# Antibody Fv variants against a t-SNARE coiled-coil homology domain-containing protein

Target sequence: MAELQMLLEEEIPAGKRALVESYQNLSRVAEYCENNYVQAQDKKKALEETKAYTTQSLASVAYQINALANNVLQLLDIQASQLRRMESSINHISQEKYFRLVWEALHFL

Starting Fv, numbered sequentially along each chain: VH: QITLKESGPTLVKPTQTLTLTCTFSGFSLSFSNVLVSWIRQPPGKALEWLALIDYNDDKDNNPSLKSRLTVTKDTSKNQVVLTMTNMDPVDTATYYCARWKESGSNVYWGQGTLVTVSS VL: DIQMTQSPSSLSTSVGDRVTITCRASQGIIFNLAWYQQKPGKAPKLLIYEADFLESGVASRFSGSGSGTDFTFTISSLQPEDVATYFCQQYQQLPLTFGQGTKLEIK

Modelled complex:
Amino acid sequence: MAELQMLLEEEIPAGKRALVESYQNLSRVAEYCENNYVQAQDKKKALEETKAYTTQSLASVAYQINALANNVLQLLDIQASQLRRMESSINHISQEKYFRLVWEALHFL
Amino acid sequence: QITLKESGPTLVKPTQTLTLTCTFSGFSLSFSNVLVSWIRQPPGKALEWLALIDYNDDKDNNPSLKSRLTVTKDTSKNQVVLTMTNMDPVDTATYYCARWKESGSNVYWGQGTLVTVSS
Amino acid sequence: DIQMTQSPSSLSTSVGDRVTITCRASQGIIFNLAWYQQKPGKAPKLLIYEADFLESGVASRFSGSGSGTDFTFTISSLQPEDVATYFCQQYQQLPLTFGQGTKLEIK
Repeated sequence: MAELQMLLEEEIPAGKRALVESYQNLSRVAEYCENNYVQAQDKKKALEETKAYTTQSLASVAYQINALANNVLQLLDIQASQLRRMESSINHISQEKYFRLVWEALHFL
Repeated sequence: QITLKESGPTLVKPTQTLTLTCTFSGFSLSFSNVLVSWIRQPPGKALEWLALIDYNDDKDNNPSLKSRLTVTKDTSKNQVVLTMTNMDPVDTATYYCARWKESGSNVYWGQGTLVTVSS
Repeated sequence: DIQMTQSPSSLSTSVGDRVTITCRASQGIIFNLAWYQQKPGKAPKLLIYEADFLESGVASRFSGSGSGTDFTFTISSLQPEDVATYFCQQYQQLPLTFGQGTKLEIK
């Protein structure tokens, strides 16, 4: 399934990398804002800029988490559909031969 | 492999409307974290950002062109469409679509399409 | 709107030389700056993002530095294949804006 493979191999790993990079950038933003405040002549303006940059950084992290979560939910929906198709195939075969064993396998899993 | 391809007319008359389509392969527009932007480059000049659309259908247009631009997304065709009204010879440029993420990494550009606006 | 001003507008130097290009933003953009390479008739290629992160698959001779309003792009040792136009782009706020470019040539 091409969509499942794209999520597993590309989109979810990319979302994880984006979160790691966002973490690294939080430290850089904090250091920048500290130096900007210390060196500013207008401390009130520097503080407002810090509030804005902090808000933007947190919004970016929240966006990245939301995007990753939505991709994981899409993956789980595809997996659920695949499991339902496998269950139907097993039940068709098992009605003839392995009713009890199939029931245990489905519940154990 | 992620690829983007711009398609549409290469010659447009003044006052006409330009419609360009960006077609994607190697990823789905239904995935979260997909942001598509349109950028143009007049011959010999700097790049100019036109518009963007994200996976939630949130849209932004360059204020200098705001009323002329419409961007839409068709997830079932894996396409993003740019419409630009009232074309003028100054709008002659190579038009690019690009997919990127807000962090600025993993940017993929189409090869571009030259659109000439003349009588 | 945030204006991006590059310097120099063109540069001619020798293979093996160190190349430095600067980009100035009209207001603070923290680290939200990218550097692109563009060869004639081709789409731009991303080299550097977040001011100093090297894009995957890009040669290590390319680097970036700076924060706030002043940014620097460096090629540590110029190679023949590096002949191109280079430009910066800010993505701190909309509209996204680009520098006018620096044309790099070999003597």

All structures and binding effects were predicted computationally, not measured.

## VH N33->L

VH N33, in CDR-H1, only grazed target E11, Y63, A67 and N71. The leucine design was predicted to associate about as readily as the reference, initially the starting Fv. Leucine packed against target Y63, N66, A67 and N70, but the pose shifted and VH S30 and F31 lost contacts, perhaps cancelling the gain. Only substitutions that improved on the reference were carried forward.

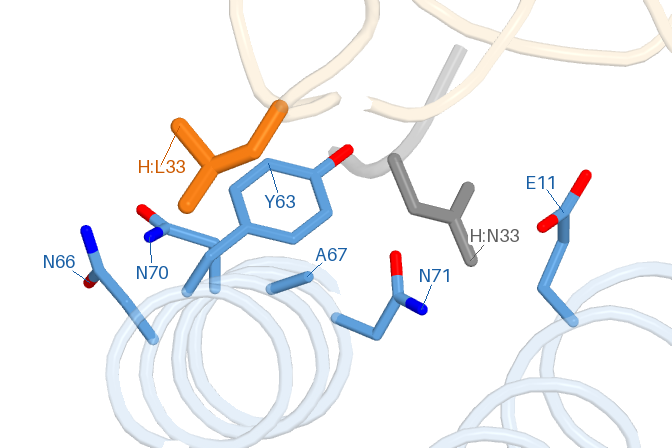
VH N33->L, with the old side chain gray, the new one orange, and target residues including Y63 and A67 blue. Here and below, any dashes link polar atoms that lie close in one sampled model; only those that persist from model to model count as bonds in the text.

## VL Q92->D

VL Q92, in CDR-L3, hydrogen-bonded to target Q56. With aspartate, predicted binding was probably indistinguishable from the reference. The shorter side chain merely brushed target Y53, suggesting that the Q56 bonds were dispensable or offset by rearrangements elsewhere.

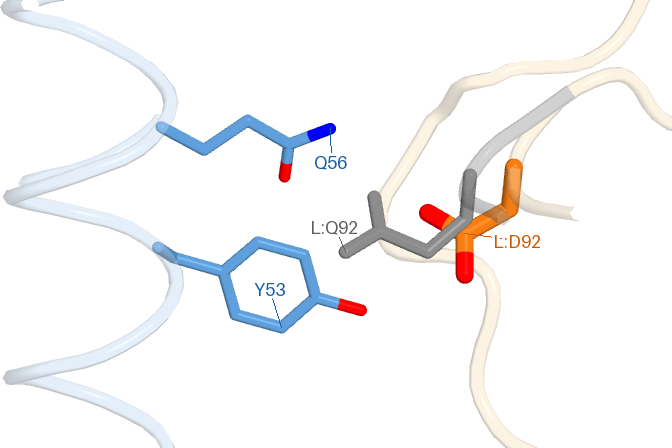
VL Q92->D beside target Y53 and Q56.

## VH F31->Y

VH F31, in CDR-H1, lay against target E3, M6, L7, E11 and Q74. The tyrosine design's computed binding was weaker than the reference's. No reliable pose emerged, but the added hydroxyl may have suited this partly hydrophobic patch poorly.

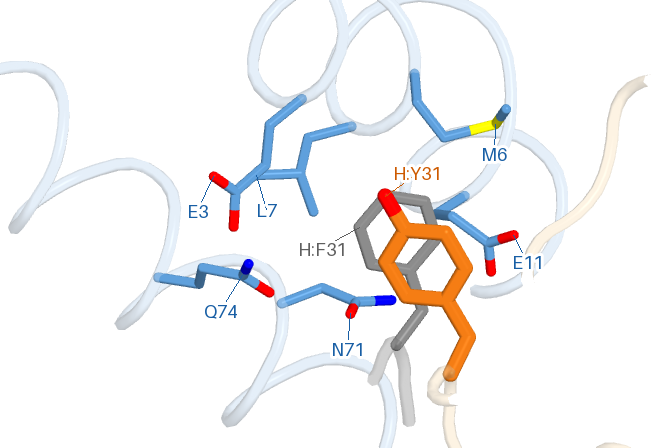
VH F31->Y among target E3, M6, L7, E11 and Q74.

## VL F31->I

VL F31, in CDR-L1, rested on target R28 and V29. When isoleucine was modeled there, the complex was destabilized. Its geometry was uncertain, although a branched side chain plausibly covered the helix less well than a flat ring.

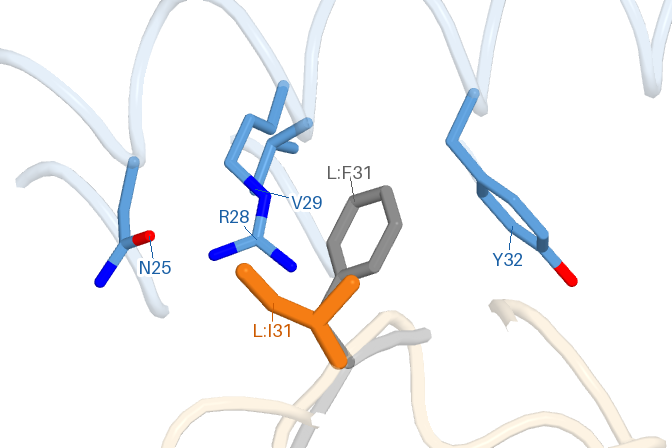
VL F31->I overlaid on the reference pose, with target N25, R28, V29 and Y32.

## VL F31->E

Glutamate next replaced the same ring beside target R28 and V29. It appeared detrimental to predicted binding, and the Fv could not be placed reliably. Together with isoleucine, this suggested that neither hydrophobicity alone nor a charge complementary to R28 could replace aromatic packing.

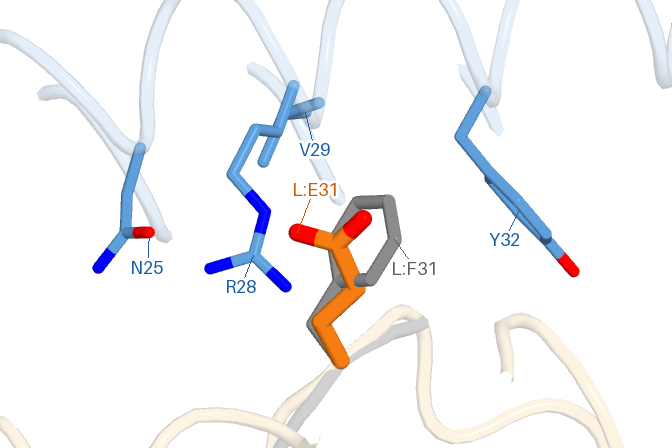
VL F31->E overlaid on the reference pose, with target N25, R28, V29 and Y32.

## VH E102->V

VH E102, in CDR-H3, leaned on target Y63. For valine, the model expected binding to fall. Without a dependable pose the cause remained unclear, though valine lacks both the reach and the polarity of glutamate.

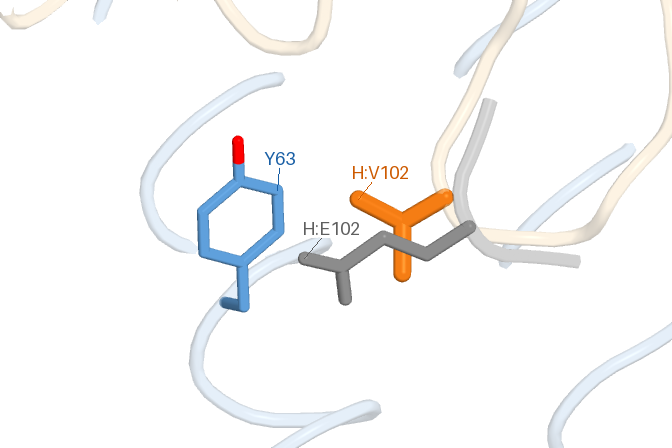
VH E102->V beside target Y63.

## VL F53->Q

VL F53, in CDR-L2, packed against target E21 and N25. The glutamine design was predicted to associate about as readily as the reference. Glutamine only skimmed target R28 while CDR-H1 contacts rearranged, so this ring seemed to contribute little.

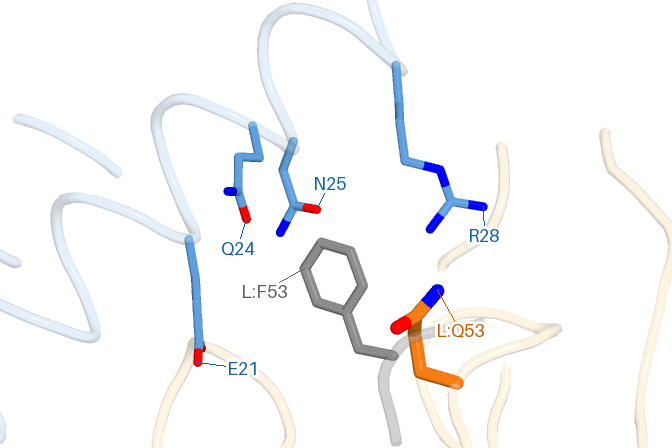
VL F53->Q with target E21, Q24, N25 and R28.

## VH N33->G

Glycine removed the VH N33 side chain, which had lightly touched target E11, Y63, A67 and N71. The model flagged this design as probably far tighter, and it became the reference. Glycine itself hardly met target A67, but VH E102 gained a hydrogen bond to target S60. That bond alone scarcely explained so large an effect; less crowding or greater backbone freedom may have let the loops settle against the helix.

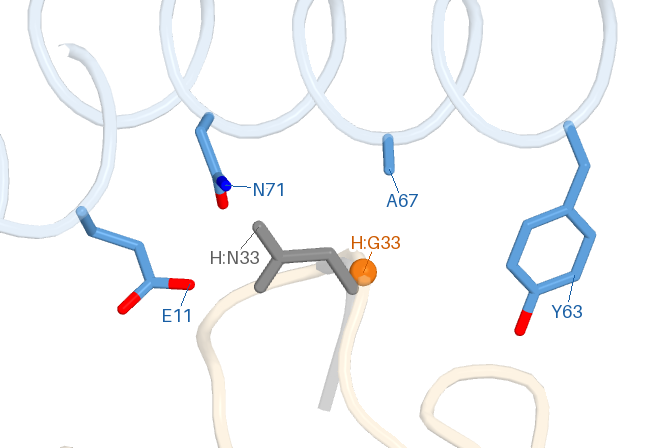
VH N33->G with target E11, Y63, A67 and N71.

## VH G33->W

Tryptophan then replaced VH G33, which had minimal contact with target A67. Computed binding was far weaker than that of the reference, and no trustworthy pose was found. Limited room would fit the whole series: glycine was favored, asparagine and leucine were comparable, and the bulky indole was probably hard to accommodate.

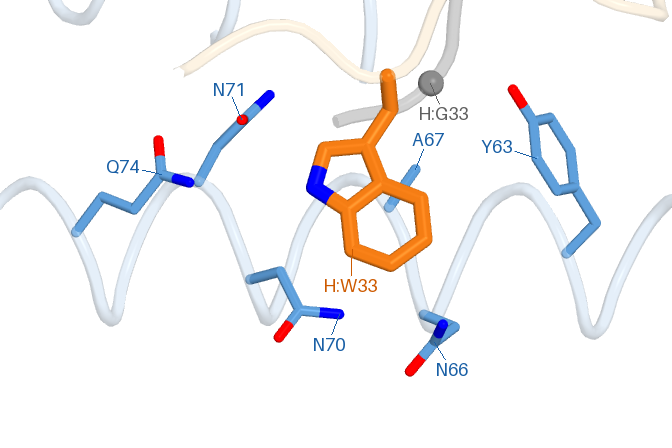
VH G33->W with target Y63, N66, A67, N70 and N71.

## VH R99->Y

VH R99, in CDR-H3, formed a salt bridge with target E11. Modeling tyrosine there destabilized the complex. Tyrosine found no lasting target contact, the pose moved, and VH E102 lost its bond to target S60. The charge pair had probably helped to position the Fv.

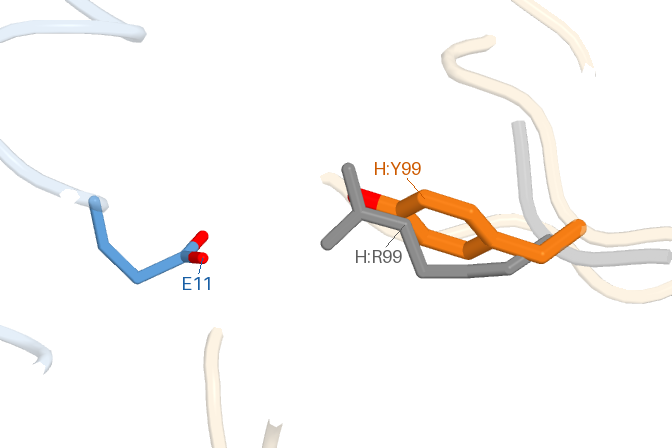
VH R99->Y with target E11.

## VH Y55->N

VH Y55, in CDR-H2, packed against target Y63 and hydrogen-bonded to N66. Asparagine appeared inconsequential for predicted binding. It retained only a glancing contact with Y63, implying that the tyrosine's interactions added little net stability.

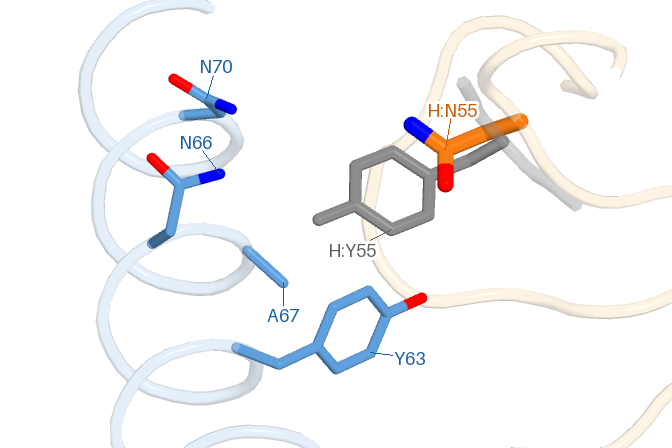
VH Y55->N with target Y63, N66, A67 and N70.

## VH S32->Q

VH S32, in CDR-H1, sat against target A67 and made a backbone hydrogen bond to N71. For glutamine, binding was expected to fall. Both interactions survived and packing against target N70 was added, so the contacts did not explain the decline. A longer side chain may have strained this closely seated loop.

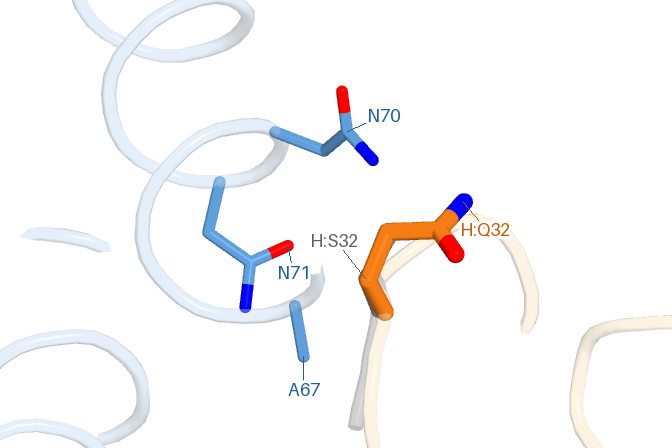
VH S32->Q with target A67, N70 and N71.

## VL F53->R

In the reference, VL F53 lay against target E21. The arginine design was predicted to associate more readily and became the reference, retaining VH G33. Arginine kept the packing, formed a salt bridge with E21 and hydrogen-bonded to target Q24 and N25. These gains apparently outweighed its proximity to the positive target R28, and that of VL E50 to the negative E21. Glutamine, shorter and uncharged, had made none of these bonds.

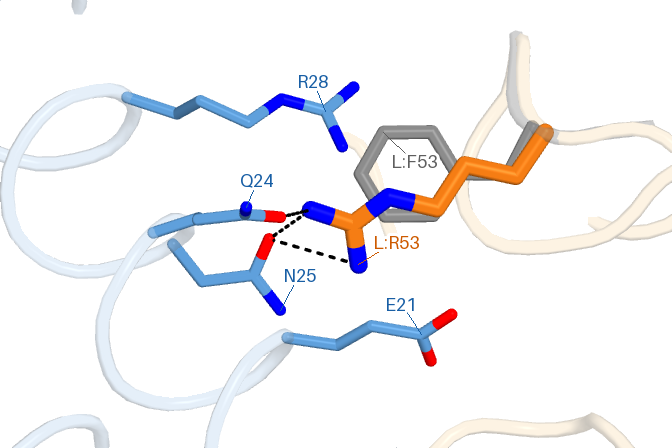
VL F53->R with target E21, Q24, N25 and R28.

## VH D54->I

VH D54, in CDR-H2, scarcely reached target Y63. The isoleucine design was flagged by the model as probably far looser than the reference. Isoleucine made no persistent contact, VH S28 lost target E3, and VH Y55 lost its bond to target N66. Aspartate may therefore have supported the loop arrangement.

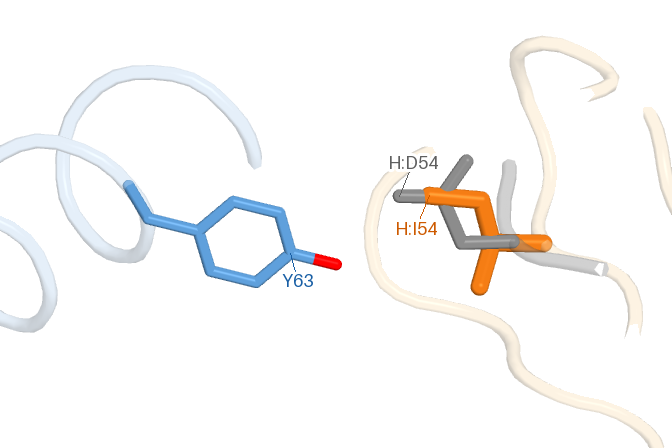
VH D54->I with target Y63.

## VH K101->R

VH K101, in CDR-H3, formed a salt bridge with target E11. Computed binding of the arginine design was stronger, making it the reference. Arginine preserved the bridge and added packing against target A14, probably helped by its broader guanidinium group. Elsewhere, VH S32 gained a hydrogen bond to target N70, as did VH D54 and Y55 to target Y63, although VH E102 stopped packing there.

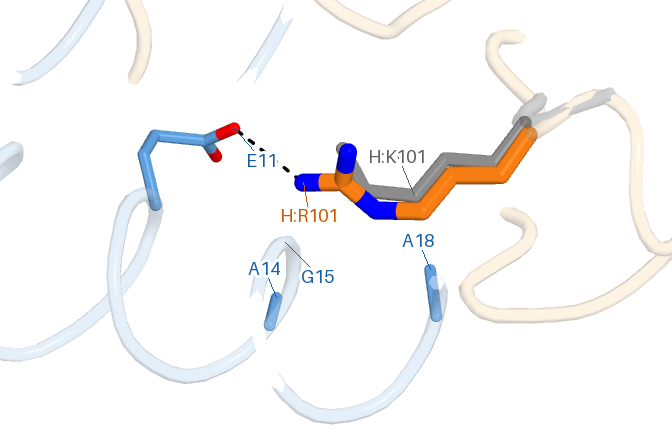
VH K101->R with target E11, A14, G15 and A18.

## VH N33->G, VH K101->R and VL F53->R together

The best design carried these three substitutions. It had a confidently modeled interface and was predicted to bind far better than the starting Fv.

Final sequence: VH: QITLKESGPTLVKPTQTLTLTCTFSGFSLSFSGVLVSWIRQPPGKALEWLALIDYNDDKDNNPSLKSRLTVTKDTSKNQVVLTMTNMDPVDTATYYCARWRESGSNVYWGQGTLVTVSS VL: DIQMTQSPSSLSTSVGDRVTITCRASQGIIFNLAWYQQKPGKAPKLLIYEADRLESGVASRFSGSGSGTDFTFTISSLQPEDVATYFCQQYQQLPLTFGQGTKLEIK

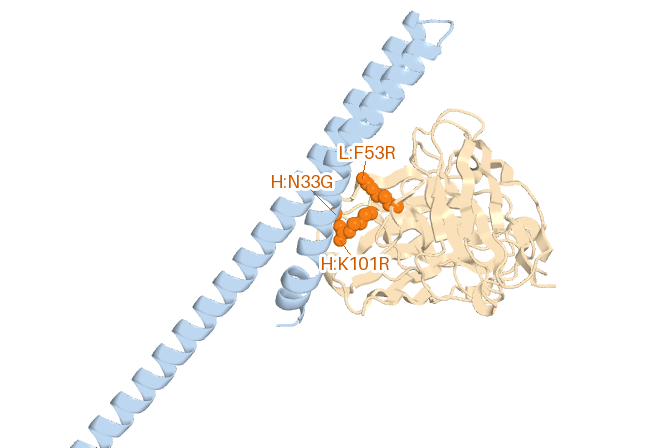
The final complex, with the target pale blue, the Fv pale orange and the substituted side chains as orange spheres.

The predictions favored phenylalanine at both VH 31, against target M6 and L7, and VL 31, against target R28 and V29. They favored arginines at VH 99 and 101 for target E11. Arginine was also preferred at VL 53, where it bonded to target Q24 and N25, although its E21 salt bridge was absent from the final model. Along the target helix from S60 to N71, the preferences were small residues, VH S32 and G33, and acidic ones, VH D54 and E102.

VH Y55 and VL Q92 each tolerated the shorter polar replacement tried. The predictions argued against adding bulk at VH 32 or 33, replacing either F31, removing the charge at VH 99, or placing branched hydrophobic residues at VH 54 or 102.